User: The target is a DUF2017 family protein from Schaalia: MLGEFRRSVGGYTTSISSDLNHLLRRLMNETLGILDEPAPLSEIVVAVTEPELTRESPDSPTLSRLLPDMSEDNDTAMELRALTEDYLRAEKSDRIRCVLDQLEEISQAGTTKIFVHHEAVWEWLSALNDMRLVLAEELHIVTDDDAERVHQRAQRGDNSRETMMSVVYECVTWWQDSLLQAMQAGMK
The starting design is a 64-residue minibinder: MFRKIRKKKRKRSGSKSSFSKLFRKARKFYLKMVDKKNKSYLDFYLLFDLEEQFKILAKIAKKK

Backbone model:
Amino acid sequence: MLGEFRRSVGGYTTSISSDLNHLLRRLMNETLGILDEPAPLSEIVVAVTEPELTRESPDSPTLSRLLPDMSEDNDTAMELRALTEDYLRAEKSDRIRCVLDQLEEISQAGTTKIFVHHEAVWEWLSALNDMRLVLAEELHIVTDDDAERVHQRAQRGDNSRETMMSVVYECVTWWQDSLLQAMQAGMK
Amino acid sequence: MFRKIRKKKRKRSGSKSSFSKLFRKARKFYLKMVDKKNKSYLDFYLLFDLEEQFKILAKIAKKK
Repeated sequence: MLGEFRRSVGGYTTSISSDLNHLLRRLMNETLGILDEPAPLSEIVVAVTEPELTRESPDSPTLSRLLPDMSEDNDTAMELRALTEDYLRAEKSDRIRCVLDQLEEISQAGTTKIFVHHEAVWEWLSALNDMRLVLAEELHIVTDDDAERVHQRAQRGDNSRETMMSVVYECVTWWQDSLLQAMQAGMK
Repeated sequence: MFRKIRKKKRKRSGSKSSFSKLFRKARKFYLKMVDKKNKSYLDFYLLFDLEEQFKILAKIAKKK
């Protein structure tokens, strides 16, 4: 089970059961694998010989969700992508690794409690958001009707992979929202 | 708009939009998403990620 995030001195407290910790670490490793995919050889050759002025969206649908366009205008989006994408992939990878390391530490210690230092809060929010995006692509969530389908699927209690993924998506969504709420309450 | 069936990824050296113009267009898109009525689940998650990307752009502007 997941504990609701609570504000504490210097940060936020939560808890995670050993089973969910294992599932979450598997999800984070999967996400890192997607983020760390090597560039196609043709793009590597161009990058070595000339500076990039534009970059197309990734071919991977999951990677496209993780690295979205920053403009409705295609030429502008491609120019922005050339500026930011390598930096963003590295930042996302680094933040997920930091959270993953923390989860590994409590697993090795046989404990369930987590303290998120205020300096690490953004890393946690970002890592959870990225896991939601990966799951949303795998669950084919595009519209509110899709999200409702996934919500209903999570209630079924069967052993299917889709039901398990729906449950994890709902759990991670609730967990991130609880952190956001704890942060907002602290602003009083 | 320009009917480019296929466009080379690279235009010409030194002919791209200025950084301040690109930053302004990205901000305009973000604000359009903030003001969007009837947001879906994914619209909220996109807004979160767009704010992160603006922080990256700001870091690029300050350093190099």
Where do they meet?

Expert: The binder's second and third helices lie against a mostly helical site. It includes the target's loop from P68 to E72, hydrophobic residues such as L80, L83, L88, W122 and L133, and charged ones such as E79, K92 and R95. Every structure and binding effect here is a model prediction, not an experimental finding.

User: The first candidate is Y45M. The binder's Y45, in helix 3, hydrogen-bonds to the target's R132 and packs against R132 and L133. What happens?

Expert: Predicted affinity rises, and Y45M is carried forward. M45 keeps both packing partners and adds the target's N129, with a backbone hydrogen bond, while the binder's Y41 loses its backbone bond to the target's D144. A flexible methionine probably fits here better than a rigid ring.

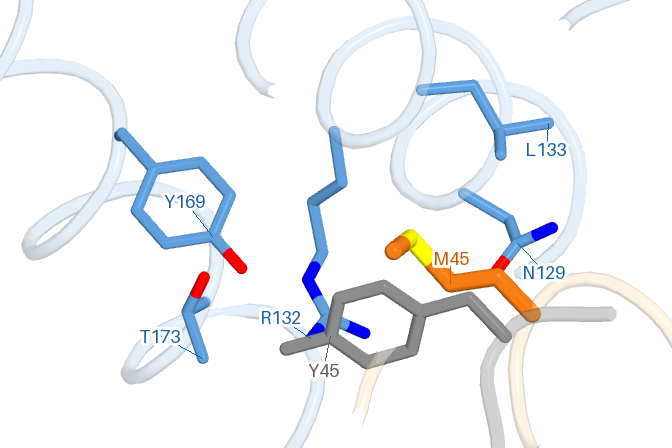
Y45M beside the target's N129, R132 and L133, with the old side chain gray, the new one orange and target residues blue. In every panel, a dashed line is a polar contact in that particular model; the text goes by what most predictions agree on, which may be fewer bonds.

User: What about S13K+F29Y+L42V+L50Y? The binder's S13, in a loop, has no lasting contact. F29 in helix 2 lies against the target's M70, S71 and E72, while L42 and L50 in helix 3 meet its V142 and M70, respectively.

Expert: Again predicted affinity rises, making this the best design so far. K13 stays free and Y29 keeps the same partners, while V42 adds the target's I141 and Y50 adds P68. The binder's Q53 gains a hydrogen bond to that proline's backbone, though its A26 and F54 lose packing on the target's M70. Tyrosine stacking against proline may help, but no substitution is isolated.

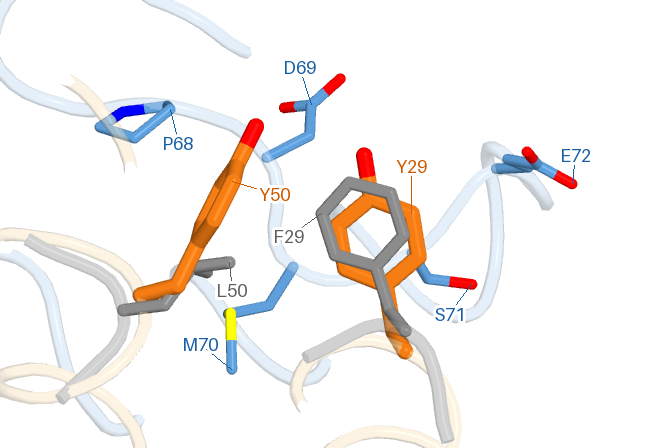
F29Y and L50Y along the target's loop from P68 to E72.

User: And K4E+I5D+K32Y? Near the binder's N-terminus, K4 has no steady partner and I5 rests on the target's S42. In helix 2, K32 forms a salt bridge with the target's E72.

Expert: Predicted affinity falls sharply. E4 and D5 hold no contact, and Y32 only grazes E72. Losing the charge pair is a plausible cause, though the two new acids could also contribute.

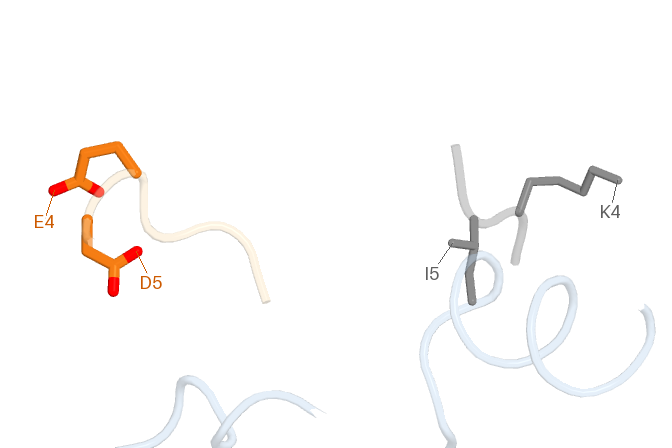
I5D and K4E, with the old binder overlaid on the new pose and no target residue near enough to draw.

User: How does L57D fare? The binder's L57, in helix 3, packs against the target's L80, L83 and T84.

Expert: It brings a large fall in predicted affinity, and the binder has no reliable placement. Aspartate would put a charge against a largely hydrophobic patch, probably shedding water with nothing to compensate.

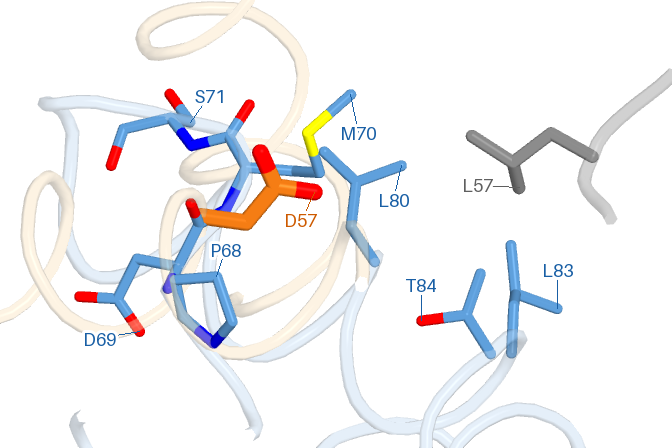
L57D overlaid on the earlier pose, near the target's L80, L83 and T84.

User: What does R6H do? R6, in the binder's first helix, makes no consistent target contact.

Expert: Predicted affinity is essentially unchanged, and the best design so far keeps R6. Histidine finds no partner either, which suggests the position lies outside the interface.

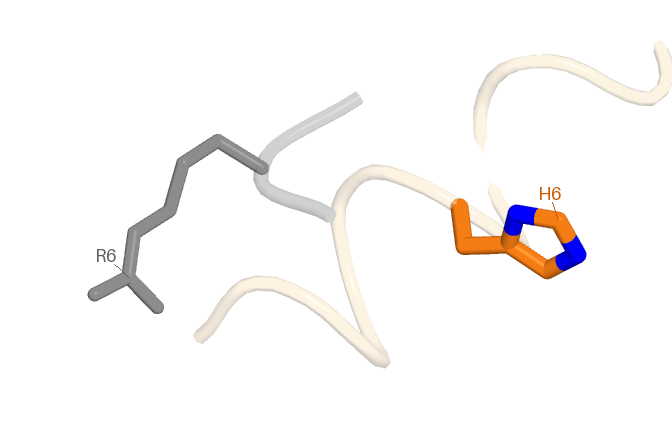
R6H, with the old binder overlaid on the new pose and no target residue within drawing range.

User: Consider S17N+Y41F+Y50E+L57V. The binder's loop residue S17 hydrogen-bonds to the target's E79. In helix 3, Y41 touches the target's A147, Y50 covers P68 and M70, and L57 meets L80, L83 and T84.

Expert: Predicted affinity falls steeply, with no dependable model of the complex. Glutamate would replace a ring on a nonpolar surface, and valine may be too short for leucine's patch. Any of the four could contribute.

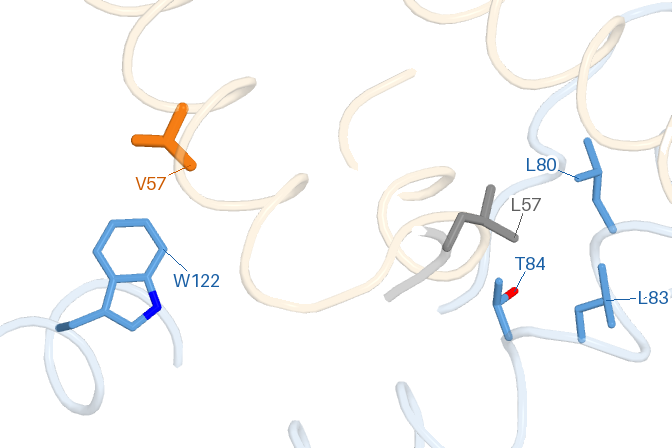
L57V superimposed on the earlier pose, with the target's L80, L83 and T84.

User: And L22Q+Y29H+F54L? The binder's L22, in helix 2, packs on the target's E79 and L80. Y29 lies along the target's M70, S71 and E72, and F54 in helix 3 just brushes M70.

Expert: The fall in predicted affinity is large, and the binder shifts. Q22 hydrogen-bonds to E79 and trades L80 for L83, H29 keeps its partners, and L54 has none. The binder's S17, L46 and F48 lose the target's E79, L133 and W122, respectively. Reduced hydrophobic cover over L80 is one possible reason.

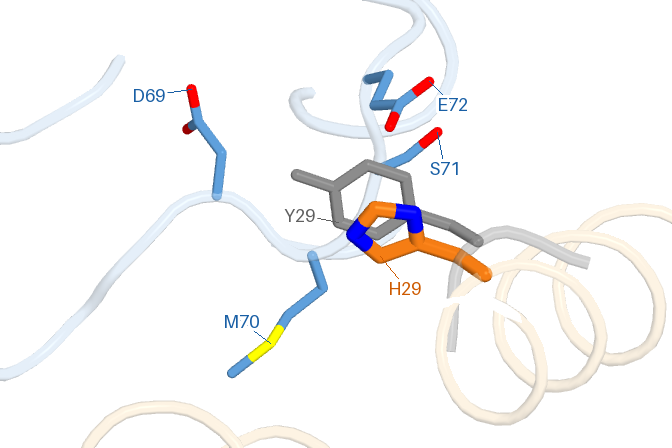
Y29H beside the target's M70, S71 and E72.

User: What of K9L+L46T+E52I? The binder's K9, in helix 1, has no stable contact. In helix 3, L46 packs on the target's P68 and L133, and E52 packs on its L88, near the like-charged E91.

Expert: Here predicted affinity falls a long way, and the pose moves. L9 skims the target's V48, T46 loses P68 and scarcely reaches L133, and I52 packs on L88 and R95. Threonine may be too small and polar to span leucine's two partners, but the effects are entangled.

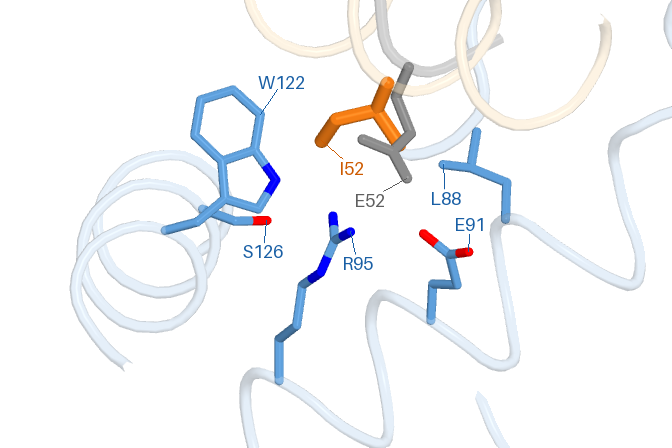
E52I among the target's L88, E91 and R95.

User: How about E52M alone, replacing that same glutamate beside the target's L88 and E91?

Expert: Predicted affinity falls markedly. M52 still touches L88, but the binder shifts: its K59 gains a salt bridge to the target's E91, and its L46 leaves the target's L133. The glutamate's charge may be useful despite E91, since the target's K92 and R95 are nearby. In the starting design it pairs with R95.

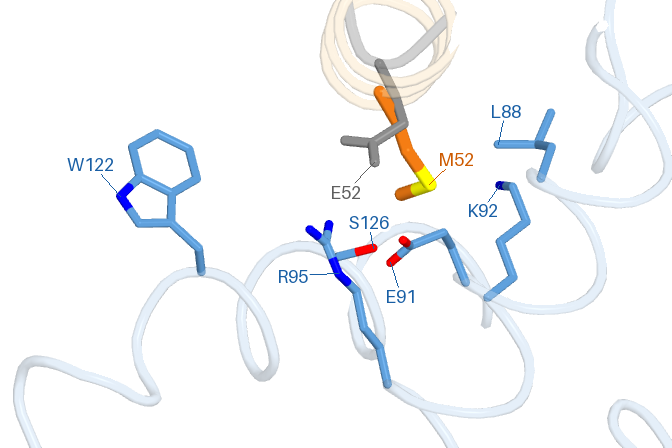
E52M with the target's L88, E91, K92 and R95.

User: What happens with I5V+L22F+K32R+F48M? The binder's I5 touches the target's S42, L22 meets E79 and L80, and K32 pairs with E72. Its F48, in helix 3, sits against the target's W122, L125 and N129.

Expert: Predicted affinity falls heavily, and the docking becomes uncertain. Methionine would give up aromatic packing against W122, and phenylalanine may crowd position 22, but neither explanation is tested separately.

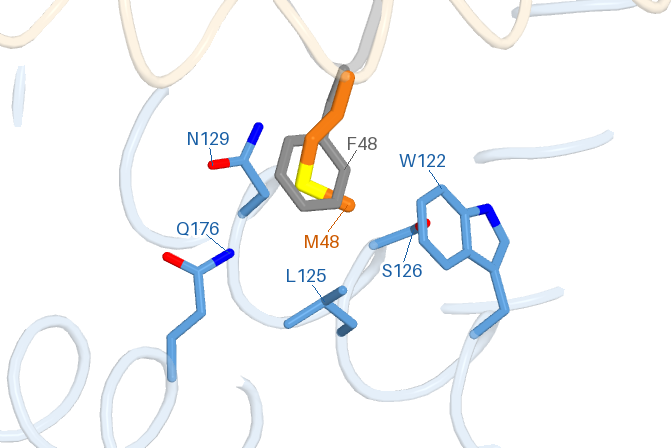
F48M near the target's W122, L125 and N129.

User: And S40I? The binder's S40, in the loop before helix 3, lightly touches the target's V142 and D144.

Expert: This gives a steep fall in predicted affinity, with no trustworthy pose. Such light contacts do not explain it. A branched, hydrophobic side chain might disturb the turn or sit poorly beside D144.

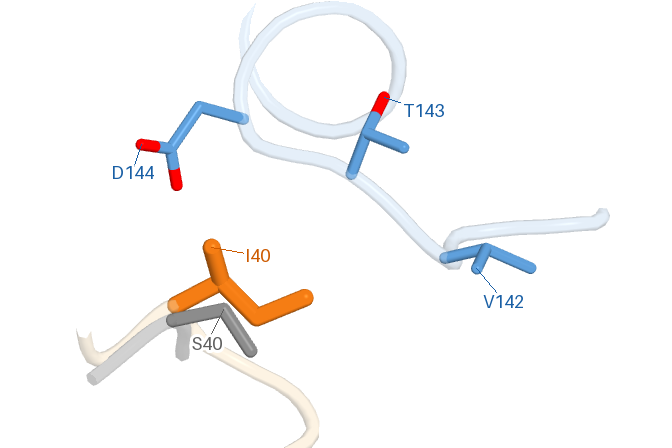
S40I next to the target's V142, T143 and D144.

User: What about E52Y, at the binder glutamate that rests on the target's L88 close to E91?

Expert: Predicted affinity falls sharply, even though Y52 keeps L88 and both packs on and hydrogen-bonds to E91. Isoleucine, methionine and tyrosine all remove the negative charge, so its attraction to the nearby basic residues may outweigh repulsion from E91.

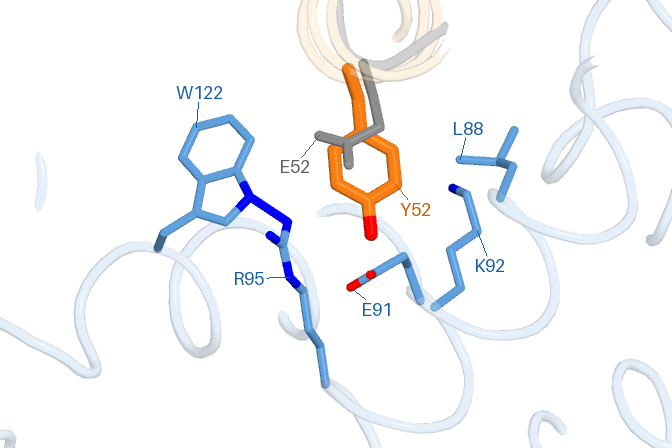
E52Y beside the target's L88, E91 and R95.

User: How does K4M+K7E+K9F+V42Q compare? The binder's three N-terminal lysines have no steady partners, while its V42 packs against the target's I141 and V142.

Expert: Predicted affinity falls by a wide margin, leaving no convincing placement. Glutamine may suit that nonpolar pair poorly. Replacing the lysines also removes considerable positive charge, which could matter against this acidic target.

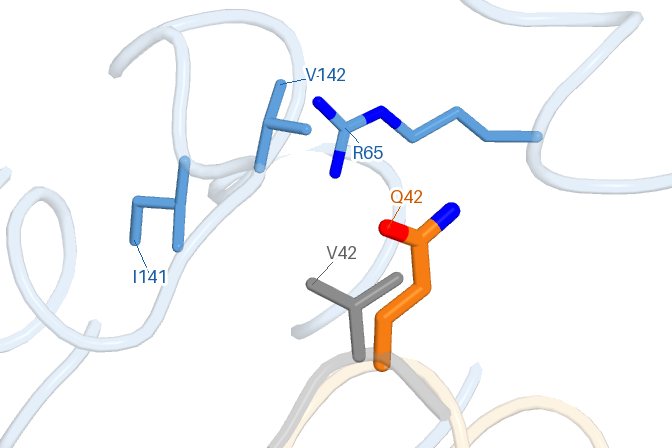
V42Q with the target's R65, I141 and V142.

User: And R12Y+G14L+L22W+K39A? In the binder's loops, R12 grazes the target's L53, while G14 and K39 have no regular contact. L22 packs on the target's E79 and L80.

Expert: There is a large fall in predicted affinity, and no reliable pose emerges. Tryptophan may be too bulky at 22, and losing glycine could restrict the loop. All three replacements of L22 come with other changes, so a preference for leucine remains tentative.

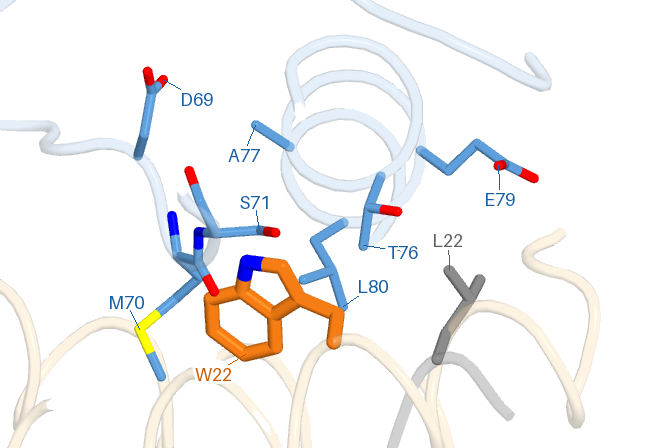
L22W overlaid on the earlier pose, near the target's T76, E79 and L80.

User: What about K9V+Q53I+F54L? The binder's K9 is free of steady contacts, and its F54 brushes the target's M70. Its Q53, in helix 3, packs on the target's M70 and L88 and hydrogen-bonds to T84 and the backbone of P68.

Expert: Predicted affinity rises sharply, and all three are kept. V9 has no partner, I53 packs on M70, T84 and L88, and both L54 and the binder's A26 now pack on M70. The binder's K25 loses a hydrogen bond to the target's T76, and its V42 leaves the target's V142. Fuller hydrophobic burial around M70 plausibly outweighs the lost hydrogen bonds. Still, no substitution earns sole credit, and F54L also appears in a candidate that fares badly.

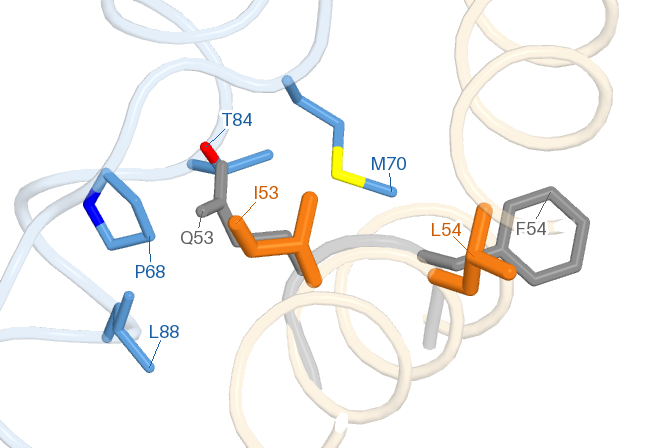
Q53I and F54L among the target's P68, M70, T84 and L88.

User: Which design is best overall?

Expert: That last candidate, with a confidently modelled interface and predicted affinity far above the start. It carries K9V+S13K+F29Y+L42V+Y45M+L50Y+Q53I+F54L: MFRKIRKKVRKRKGSKSSFSKLFRKARKYYLKMVDKKNKSYVDFMLLFDYEEILKILAKIAKKK

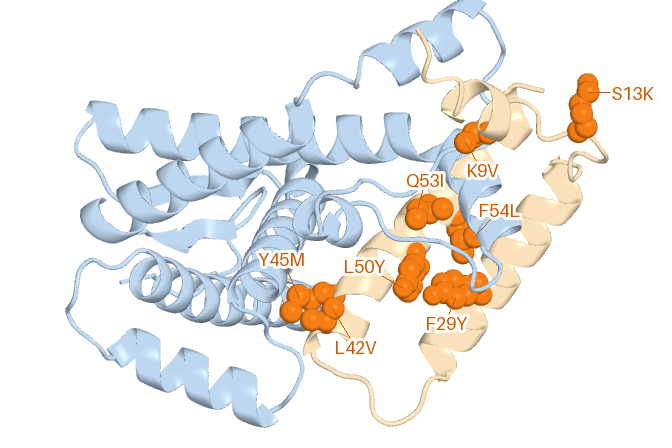
The final complex, with the target pale blue, the binder pale orange and side chains differing from the start as orange spheres.

User: What does this target want from a binder?

Expert: The predictions favor a continuous hydrophobic face on helices 2 and 3. The binder's A26, Y29, Y50, I53 and L54 surround the target's M70, while its L22, I56 and L57 cover the target's helix from L80 to L88. Further along, the binder's L46 spans the target's P68 and L133, and its aromatic F48 meets the target's W122. Single substitutions give the clearest preferences: methionine over tyrosine at 45, leucine over aspartate at 57, serine over isoleucine at 40, and glutamate at 52.

Around that face, the models favor charge pairs: the binder's K32, D49 and E52 with the target's E72, K92 and R95, respectively. They disfavor burying a charge at 57 or replacing E52 with methionine or tyrosine. More tentatively, they argue against bulky rings at 22 and polar replacements at 22, 42 and 46, or an acid at 50.